The feature of this site that catches the eye first is a tyrosine. It sits on a helix of the target among leucines, methionines and a lysine, and it offers a binder a broad aromatic face with a polar edge. Beside that helix runs a strand whose backbone is open to pairing, so a binder can add a strand of its own while laying a helix over the greasy patch.

The target is N-alpha-acetyltransferase 40 from Mortierellaceae, an enzyme of the family that acetylates protein N-termini. The binder is a minibinder of 67 residues.

Target sequence: MPSILRSFAVDLVELNMKDLYIKSKDGWCRQDKENEMQDKASRYLVTFHGEIPVGMVHFQFVEEETATDRDAQVAYCFEIQVISEYRRRGIGEYLIKLLEMIGKATKMEKVMLTVFKANKDAIKFYIERLDYQYDEISPCVYLSRTQAAGFDYEILSKALSRRTLRDSH
Starting binder sequence: MFEVRVYPTGEEDEPDEEKLELIELVVEEFNKAYRESGSYPAISLEELRERYERALRRFRELLRERR

Backbone model:
């Protein structure tokens, strides 16, 4: 990816998310975000209006832990951001749905992401609008309520291989 | 006019060319449906799914023809 687009992506995450990162246990480090975005496994969807980038998704195909003794192949969304002037036009929704279609085409088991608990609007958007759920490895699922309260994040996911469920009628 | 582009591209170093081709195919069909509908948010999810499924069948047919 051209370095100017990578700078756009890092700048956009900093602009939109820095305050949430600062309040989290991880804090904000621009260099760490730049290194993550330069990973050889990193892939991007970039939305352009003409020649101007206005939104992006940073994702990877990774193996993630499950509640079993096997890892899952997932499309992991590291970042999704849209510049403020282009919000409320459905760009964020369509970028996530496009990632879901990519995940399905590449035979990934689910789309997976980490979200800050403080980002209640994002959690509501994924769960209520996009049909995401808390993943089986999310703190609120696998820990007691008291232990889960010590985490500043949850993990959301959506299964990509939906068949008629025969065993859960 | 909006357009989605995928990175890295096929001209760059990619260890899984078939997976990259699937990604590019999905994105191409998404952009084509947007251009035909005239609006990025106006495209229906049902229409996009149908286009993707048709494109996926065509892609798999092209792979068989190359063998």
């Amino acid at each position: 990816m051209p370095s100017i687009l990578r700078s756009f992506a890092v700048d956009l995450v900093e602009l939109n998310m820095k305050d949430l990162y600062i309040k989290s246990k991880d804090g904000w480090c621009r260099q760490d975000k730049e290194n993550e975005m330069q990973d050889k496994a990193s892939r991007y969807l970039v939305t352009f209006h003409g020649e101007i980038p206005v939104g992006m998704v940073h994702f990877q195909f990774v193996e993630e832990e499950t509640a079993t003794d096997r890892d899952a192949q997932v499309a992991y969304c590291f970042e999704i951001q849209v510049i403020s002037e282009y919000r409320r036009r459905g760009i964020g929704e369509y970028l996530i749905k496009l990632l879901e279609m990519i995940g399905k085409a590449t035979k990934m088991e689910k789309v997976m992401l980490t979200v800050f608990k403080a980002n209640k609007d994002a959690i509501k958007f994924y769960i209520e609008r996009l049909d995401y759920q808390y993943d089986e490895i999310s703190p609120c699922v696998y820990l007691s309520r008291t232990q889960a309260a010590g985490f500043d994040y949850e993990i959301l996911s959506k299964a990509l291989s939906r068949r008629t469920l025969r065993d859960s009628h | 006019m909006f357009e989605v582009r995928v990175y890295p591209t096929g001209e760059e170093d990619e260890p899984d060319e078939e997976k990259l081709e699937l990604i590019e195919l999905v994105v191409e069909e998404f952009n084509k449906a947007y251009r035909e509908s005239g609006s990025y948010p106006a495209i229906s999810l049902e229409e996009l799914r149908e286009r993707y499924e048709r494109a996926l069948r065509r892609f798999r047919e092209l792979l068989r023809e190359r063998r």

That tyrosine is the target's Tyr94. The open strand runs from the target's Arg43 to His49. In the starting model, binder strand 1 paired with it, binder helix 1 crossed the target's helices, and a binder loop around residues 40 to 43 closed over Tyr94. Nothing here was measured: the structures are models, and each verdict on binding is a calculation, drawn from how a structure prediction model scored the interface.

The first variant carried one edit, p.Leu48Met, on binder helix 2. The old leucine lay against the target's Met101. Predicted binding was improved, and this variant became the parent. Met48 now reached the target's Lys97, and the backbone of the binder's Phe30 gained a hydrogen bond to Tyr94. A long, flexible, greasy side chain probably suits a spot between a methionine and the carbon chain of a lysine, although a few contacts elsewhere were lost.

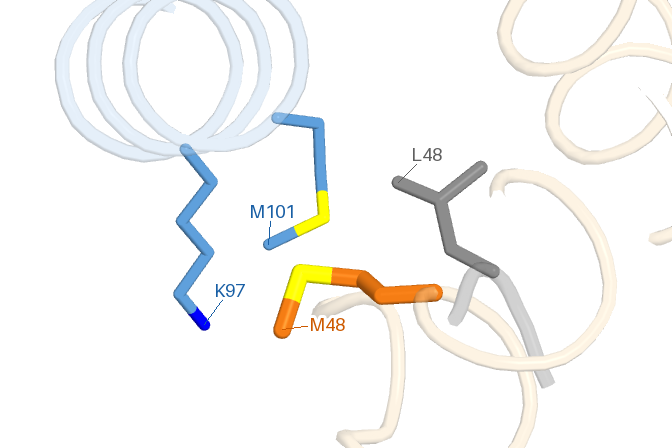
Close-up of p.Leu48Met, with the old side chain in gray, the new one in orange, and the target's Lys97 and Met101 in blue. These views use one predicted model apiece and draw its polar contacts as dashes; the description keeps to bonds found in a majority of the models.

Next came p.Tyr52Trp, also on binder helix 2. Tyr52 touched the target's Met101, Lys104 and Ala105. Predicted affinity was lower, so the parent stayed as it was. Trp52 kept only Met101, while the neighboring Leu56 picked up Ala105. The bulkier ring system probably fitted less well where tyrosine had reached all three residues.

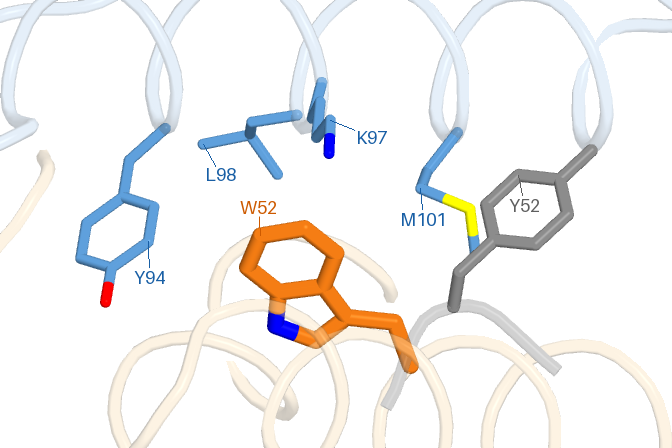
Close-up of p.Tyr52Trp, with the old binder laid onto the new pose and the target's Tyr94, Lys97, Leu98 and Met101 drawn.

The following variant had p.Glu3Asp, on binder strand 1. Glu3 met the target through its backbone, which was paired with the backbone of Phe48. Predicted binding was unchanged, and the edit was not carried forward. Asp3 kept the same pairing and the same negative charge, which probably explains the flat result.

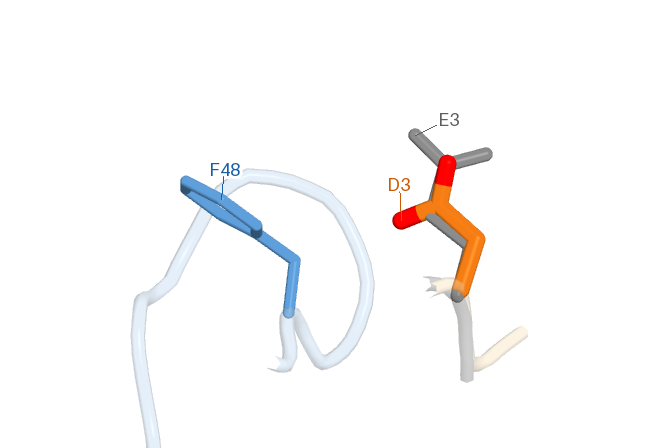
Close-up of p.Glu3Asp beside the target's Phe48.

On binder helix 1, p.Leu20Phe was tried. Leu20 sat at the margin, with only slight contact to the target's Arg43. This variant was predicted to bind about as well as the parent, which was kept. Phe20 did lie against Arg43, but the binder's Pro8 let go of that same arginine while its backbone paired with the target's Met1. One contact was perhaps traded for another at the rim.

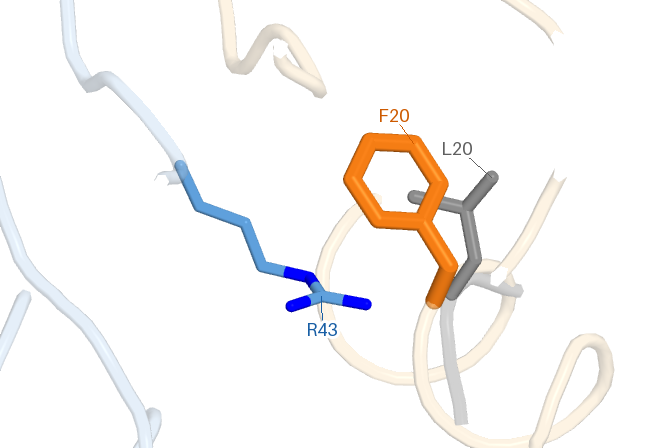
Close-up of p.Leu20Phe near the target's Arg43.

Three edits then came together: p.Phe2Val and p.Val6Leu on binder strand 1, and p.Phe30Met on helix 1. Phe2 covered the target's His49, Tyr86 and Ile91. Val6 touched Leu45. Phe30 lay over Tyr94, Leu98 and Met101, and its backbone was hydrogen-bonded to Tyr94. Together they were expected to reduce affinity, and none was kept. Val2 made only faint contact with Thr47 and Phe48, Leu6 added Phe59, and Met30 lost Tyr94 altogether. Two aromatic rings had gone from a site with aromatic partners, which may have mattered, but the three edits cannot be told apart here.

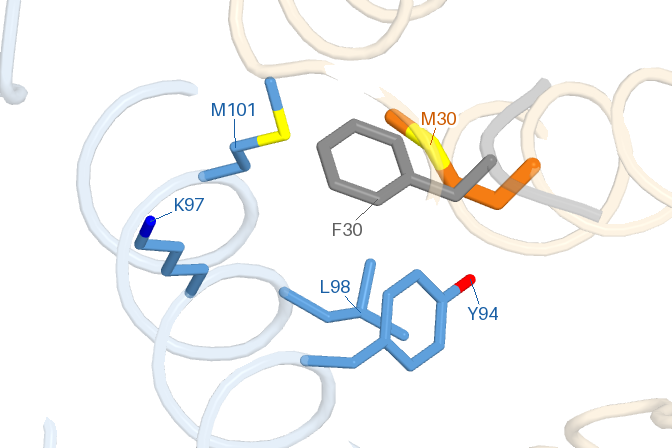
Close-up of p.Phe30Met, with the target's Tyr94, Lys97, Leu98 and Met101 drawn.

Another triple followed: p.Arg5Lys on strand 1, p.Tyr34Ala on helix 1 and p.Tyr40Phe in the loop after it. Arg5 paired by backbone with the target's Val46, lay on Phe48 and formed a salt bridge with Glu51. Tyr34 only grazed Tyr94, and Tyr40 only grazed Arg89. The combination was expected to enhance affinity, and all three edits passed into the new parent. Lys5 kept Val46 and Phe48 but lost the salt bridge, and Ala34 touched as little as before. Phe40 now rested on Thr47, Ile91 and Tyr94. A ring without a hydroxyl probably suits that greasy pocket, yet the gain belongs to the set and cannot be assigned to one edit.

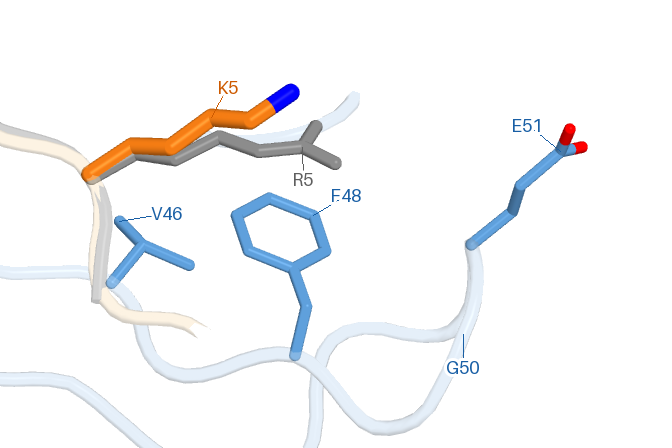
Close-up of p.Arg5Lys, with the target's Val46, Phe48, Gly50 and Glu51 drawn.

The next variant held p.Leu45Asp, on binder helix 2. Leu45 had no steady contact with the target. Predicted binding was improved, and Asp45 joined the parent. The new side chain had no steady contact either, and the binder's Val4 even lost its touch on Leu95, so the contacts do not explain the gain. One possibility is that a charged residue is more at ease than a greasy one where nothing covers it.

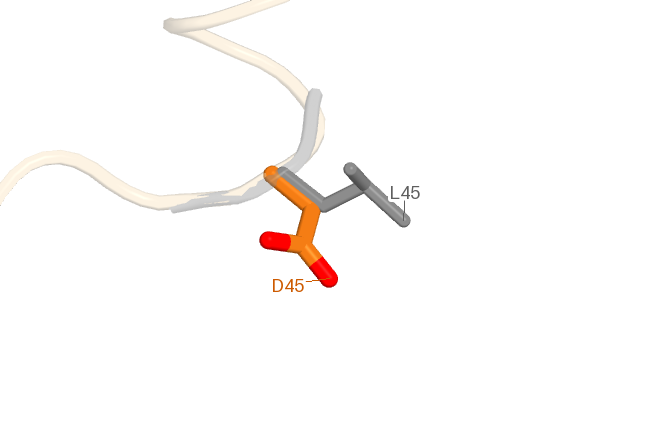
Close-up of p.Leu45Asp, where no target residue is close enough to be drawn.

Three edits were then made near the binder's first strand: p.Glu3Leu and p.Tyr7Glu within it, and p.Glu12Gln in the loop beyond. Glu3 gave its backbone pairing to Phe48. Tyr7 covered the target's Met1, Pro2, Leu5 and Val46 and paired by backbone with Tyr44. Glu12 skimmed Met1. The variant was predicted to bind far worse, and the parent stood. Glu7 kept Met1, Leu5 and the backbone pairing but lost Pro2 and Val46, and the salt bridge between the binder's Glu14 and the target's Arg43 was lost too. A charge in a greasy pocket is a likely contributor, though the other two edits may have added to the harm.

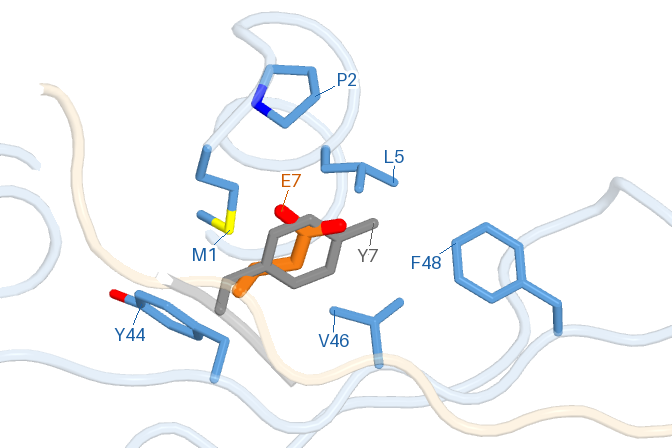
Close-up of p.Tyr7Glu, with the target's Met1, Pro2, Leu5, Tyr44, Val46 and Phe48 drawn.

Position 3 came back in another set: p.Glu3Trp, again with p.Glu12Gln, and with p.Glu14Met in the same loop. Glu3 still relied on its backbone pairing with Phe48, Glu12 skimmed Met1, and Glu14 held its salt bridge with Arg43. This set was expected to hurt, and it was dropped. Trp3 had gained ground, lying on Phe48 and bonding through its side chain to the backbone of Gly50, and Gln12 had found Lys40. Met14, however, touched nothing steadily. An uncharged side chain cannot form a salt bridge with Arg43, and that loss may have outweighed the gains, although the edits were not tested apart.

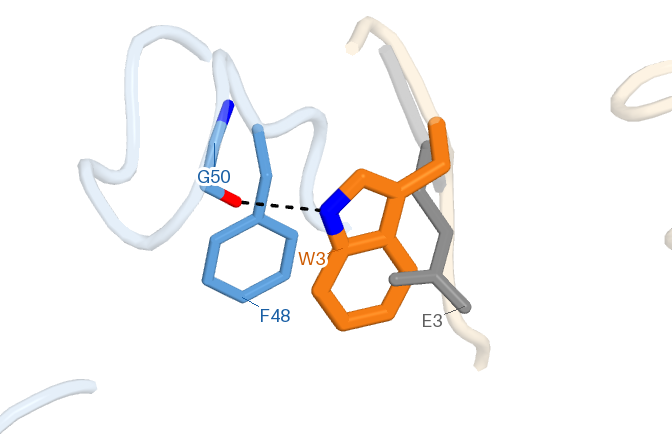
Close-up of p.Glu3Trp, with the target's Phe48 and Gly50 drawn.

A single edit, p.Thr9Val, came next, in the loop after binder strand 1. Thr9 made no steady contact with the target. Predicted affinity was level with the parent's, and the edit was left out. Val9 actually gained a good deal, touching Gln38, Ser42 and Tyr44 and pairing by backbone with Ser42, while Pro8 slipped off Arg43. Why the new contacts brought no benefit is not clear from the model. They may be worth little at this polar edge.

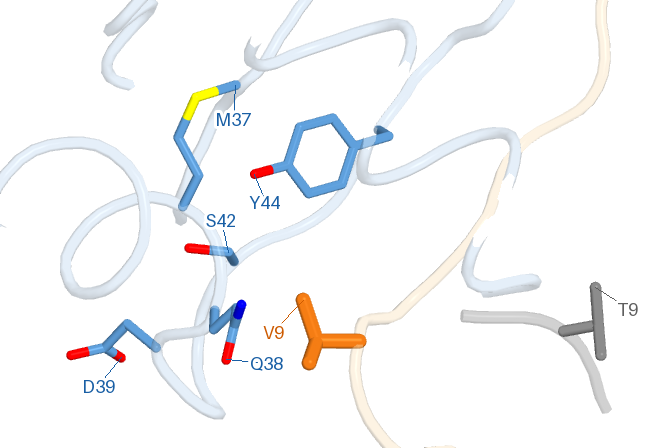
Close-up of p.Thr9Val, with the old binder laid onto the new pose and the target's Met37, Gln38, Asp39, Ser42 and Tyr44 drawn.

In the middle of binder helix 1, the edit was p.Val26Ile. Val26 lay on the target's Met101 and Ile102. No change in binding was predicted, and valine stayed in the parent. Ile26 touched the same two residues. The side chains are alike in character and differ by one carbon, which fits the result.

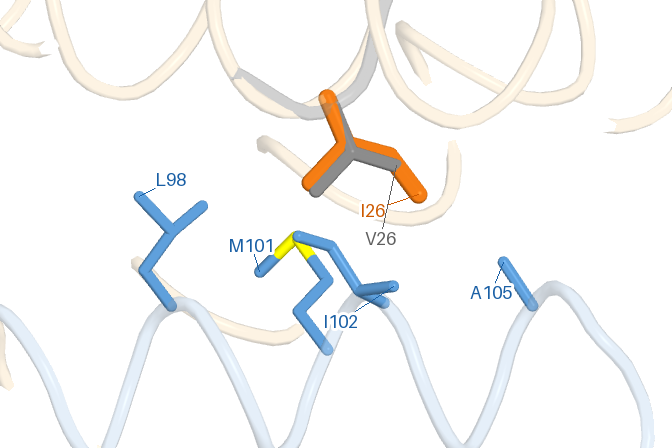
Close-up of p.Val26Ile, with the target's Leu98, Met101, Ile102 and Ala105 drawn.

Position 2, on strand 1, was then tested alone with p.Phe2Leu. In the parent, Phe2 lay against the target's His49. This variant was expected to reduce affinity greatly, and phenylalanine was kept. Leu2 touched more than its predecessor, adding Thr47 and Ile91 to His49, so the contacts do not account for the fall. The likeliest reading is that the aromatic ring itself matters here, since valine, in the earlier triple, also went with a loss.

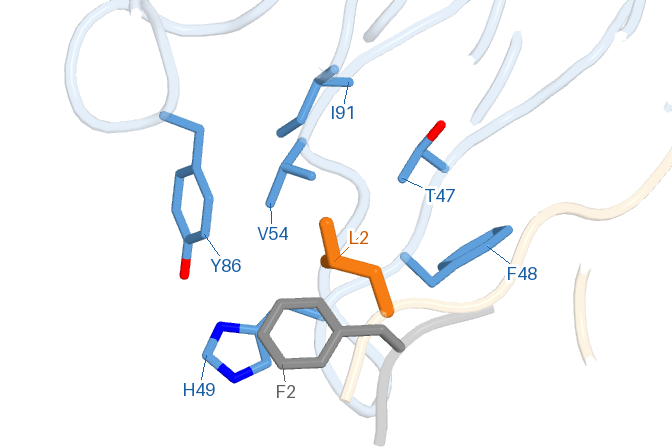
Close-up of p.Phe2Leu, with the target's Thr47, Phe48, His49, Val54, Tyr86 and Ile91 drawn.

In the loop that closes over Tyr94, the edit was p.Pro41Ala. Pro41 rested on that tyrosine. Predicted binding was reduced, and the parent did not change. Ala41 left Tyr94 and only brushed Arg89. The binder's Phe30 and Ile43 lost their contacts with Lys97, although Asp45 now formed a salt bridge with that lysine. The smaller side chain probably covered too little of the tyrosine.

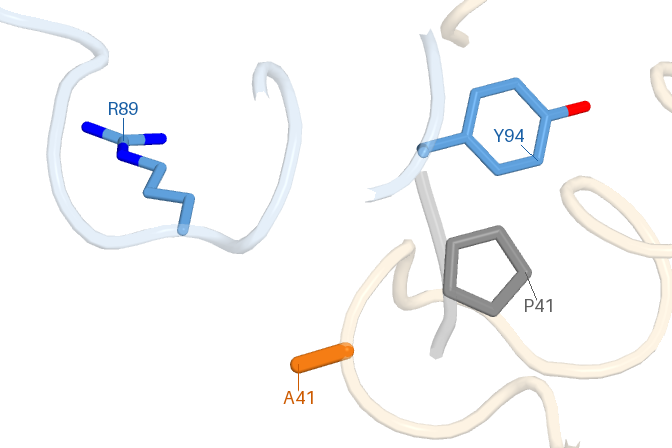
Close-up of p.Pro41Ala, with the target's Arg89 and Tyr94 drawn.

Glu3 was edited once more, this time alone, as p.Glu3Lys. Its link to the target was still the backbone pairing with Phe48. The variant was predicted to bind neither better nor worse, and Glu3 remained. Lys3 kept the pairing and also lay along Phe48. Even reversing the charge made no difference, which suggests that the charge of this side chain counts for little.

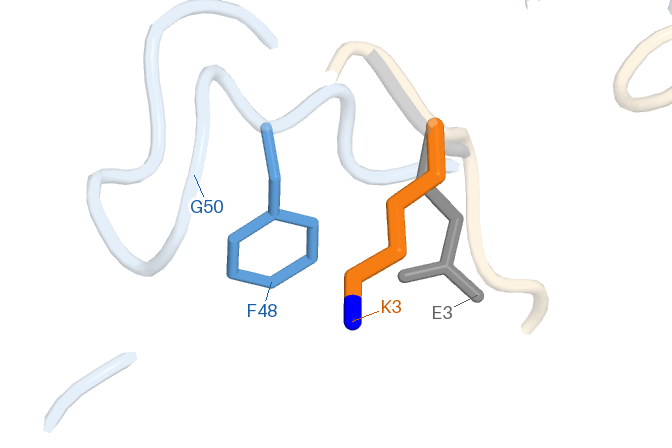
Close-up of p.Glu3Lys, with the target's Phe48 and Gly50 drawn.

One step along the strand, the edit was p.Val4Tyr. Val4 touched the target's Thr47 and Leu98. Predicted affinity was lower, and valine was retained. Tyr4 reached further, to Tyr94 and Leu95 as well, but Phe40 lost both Thr47 and Tyr94. The large ring had probably crowded its neighbor out.

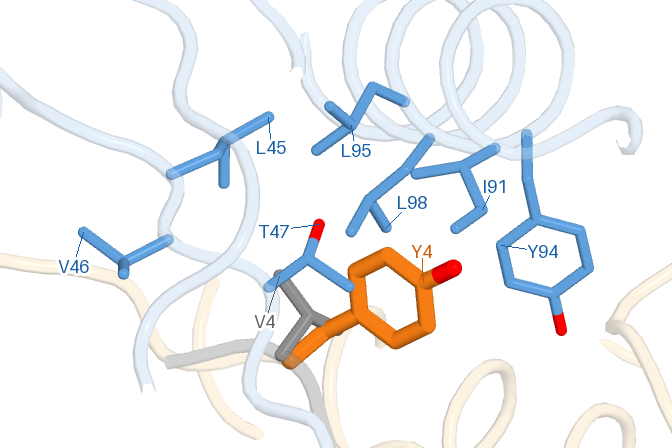
Close-up of p.Val4Tyr, with the target's Leu45, Val46, Thr47, Ile91, Tyr94, Leu95 and Leu98 drawn.

The same position was then given a slimmer side chain, with p.Val4Met. The starting point was again Val4 on Thr47 and Leu98. This edit, too, was expected to hurt, and it was not adopted. Met4 kept both contacts and added Tyr94, and no neighbor lost its place, so the contacts leave the drop unexplained. What methionine shares with tyrosine is size, and the space may simply favor a small residue.

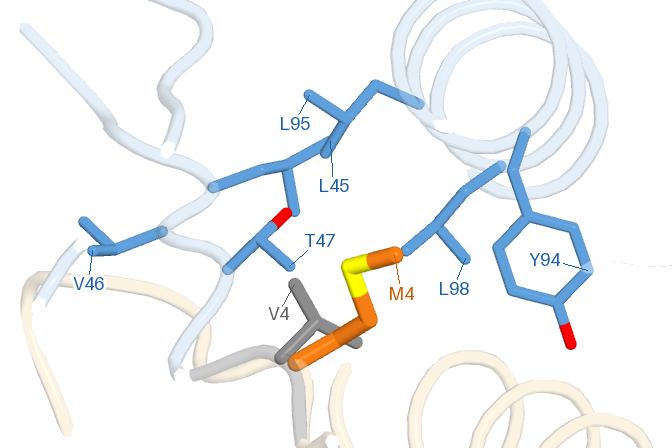
Close-up of p.Val4Met, with the target's Leu45, Val46, Thr47, Tyr94, Leu95 and Leu98 drawn.

The last variant returned to position 7 with p.Tyr7Ala. Tyr7 still covered Met1, Pro2, Leu5 and Val46 and paired by backbone with Tyr44. The variant was predicted to bind worse, and the parent was left unchanged. Ala7 kept the pairing but touched only Met1 with its side chain, and Val6 and Pro8 lost their contacts nearby. Without the ring, much of the pocket was probably left uncovered.

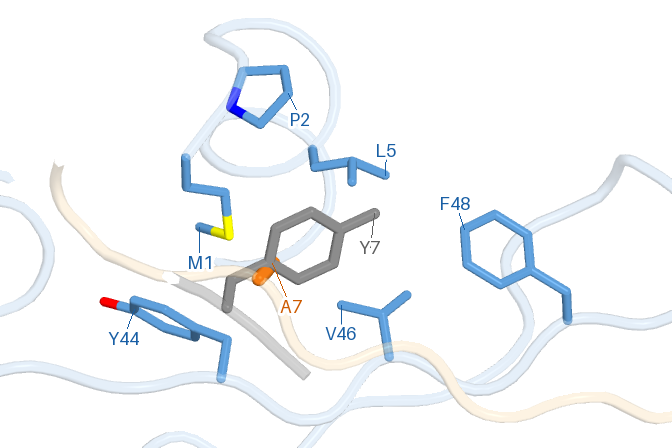
Close-up of p.Tyr7Ala, with the target's Met1, Pro2, Leu5, Tyr44, Val46 and Phe48 drawn.

The best design was therefore the parent that had stood since p.Leu45Asp. It carries p.Leu48Met, p.Arg5Lys, p.Tyr34Ala, p.Tyr40Phe and p.Leu45Asp, and it is predicted to bind far better than the starting design.

Final binder sequence: MFEVKVYPTGEEDEPDEEKLELIELVVEEFNKAARESGSFPAISDEEMRERYERALRRFRELLRERR

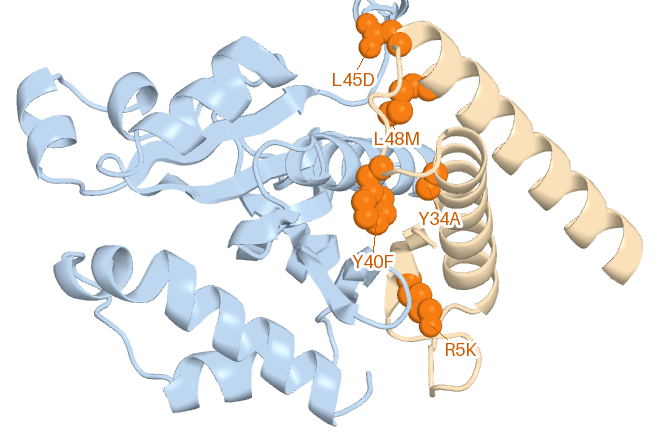
The whole final complex, with the target in pale blue, the binder in pale orange, and the side chains that differ from the start shown as orange spheres.

What, then, does this target want from a binder? The predictions favor a strand paired with the target's Arg43 to His49 stretch, with its side chains chosen one by one. Position 2 should stay phenylalanine: leucine was predicted to be much worse, and valine went with a loss in a mixed set. Position 4 should stay a small valine, because larger side chains gained contacts and still lost predicted affinity. Position 7 calls for tyrosine over Met1, Pro2, Leu5 and Val46; alanine alone was predicted to hurt, and glutamate was part of a severe loss. Position 3 is forgiving of charge, as aspartate and lysine both left the prediction level, while leucine and tryptophan there were seen only in losing sets.

Around Tyr94, the predictions favor proline at 41 and, less certainly, phenylalanine at 30 and 40, since those two were changed only alongside other edits. On the helices, valine or isoleucine serves equally at 26, methionine is preferred to leucine at 48, and tyrosine is preferred to tryptophan at 52. At 45, away from the target, aspartate is favored over leucine. Glu14 is probably worth keeping for its salt bridge with Arg43, though it was never tested alone.

The things to avoid are trimming the aromatic residues, enlarging position 4, and assuming that more contacts mean tighter binding. Several variants touched more of the target and were predicted to bind no better, or worse. Whether any of these designs binds in reality remains unknown until one is made and tested.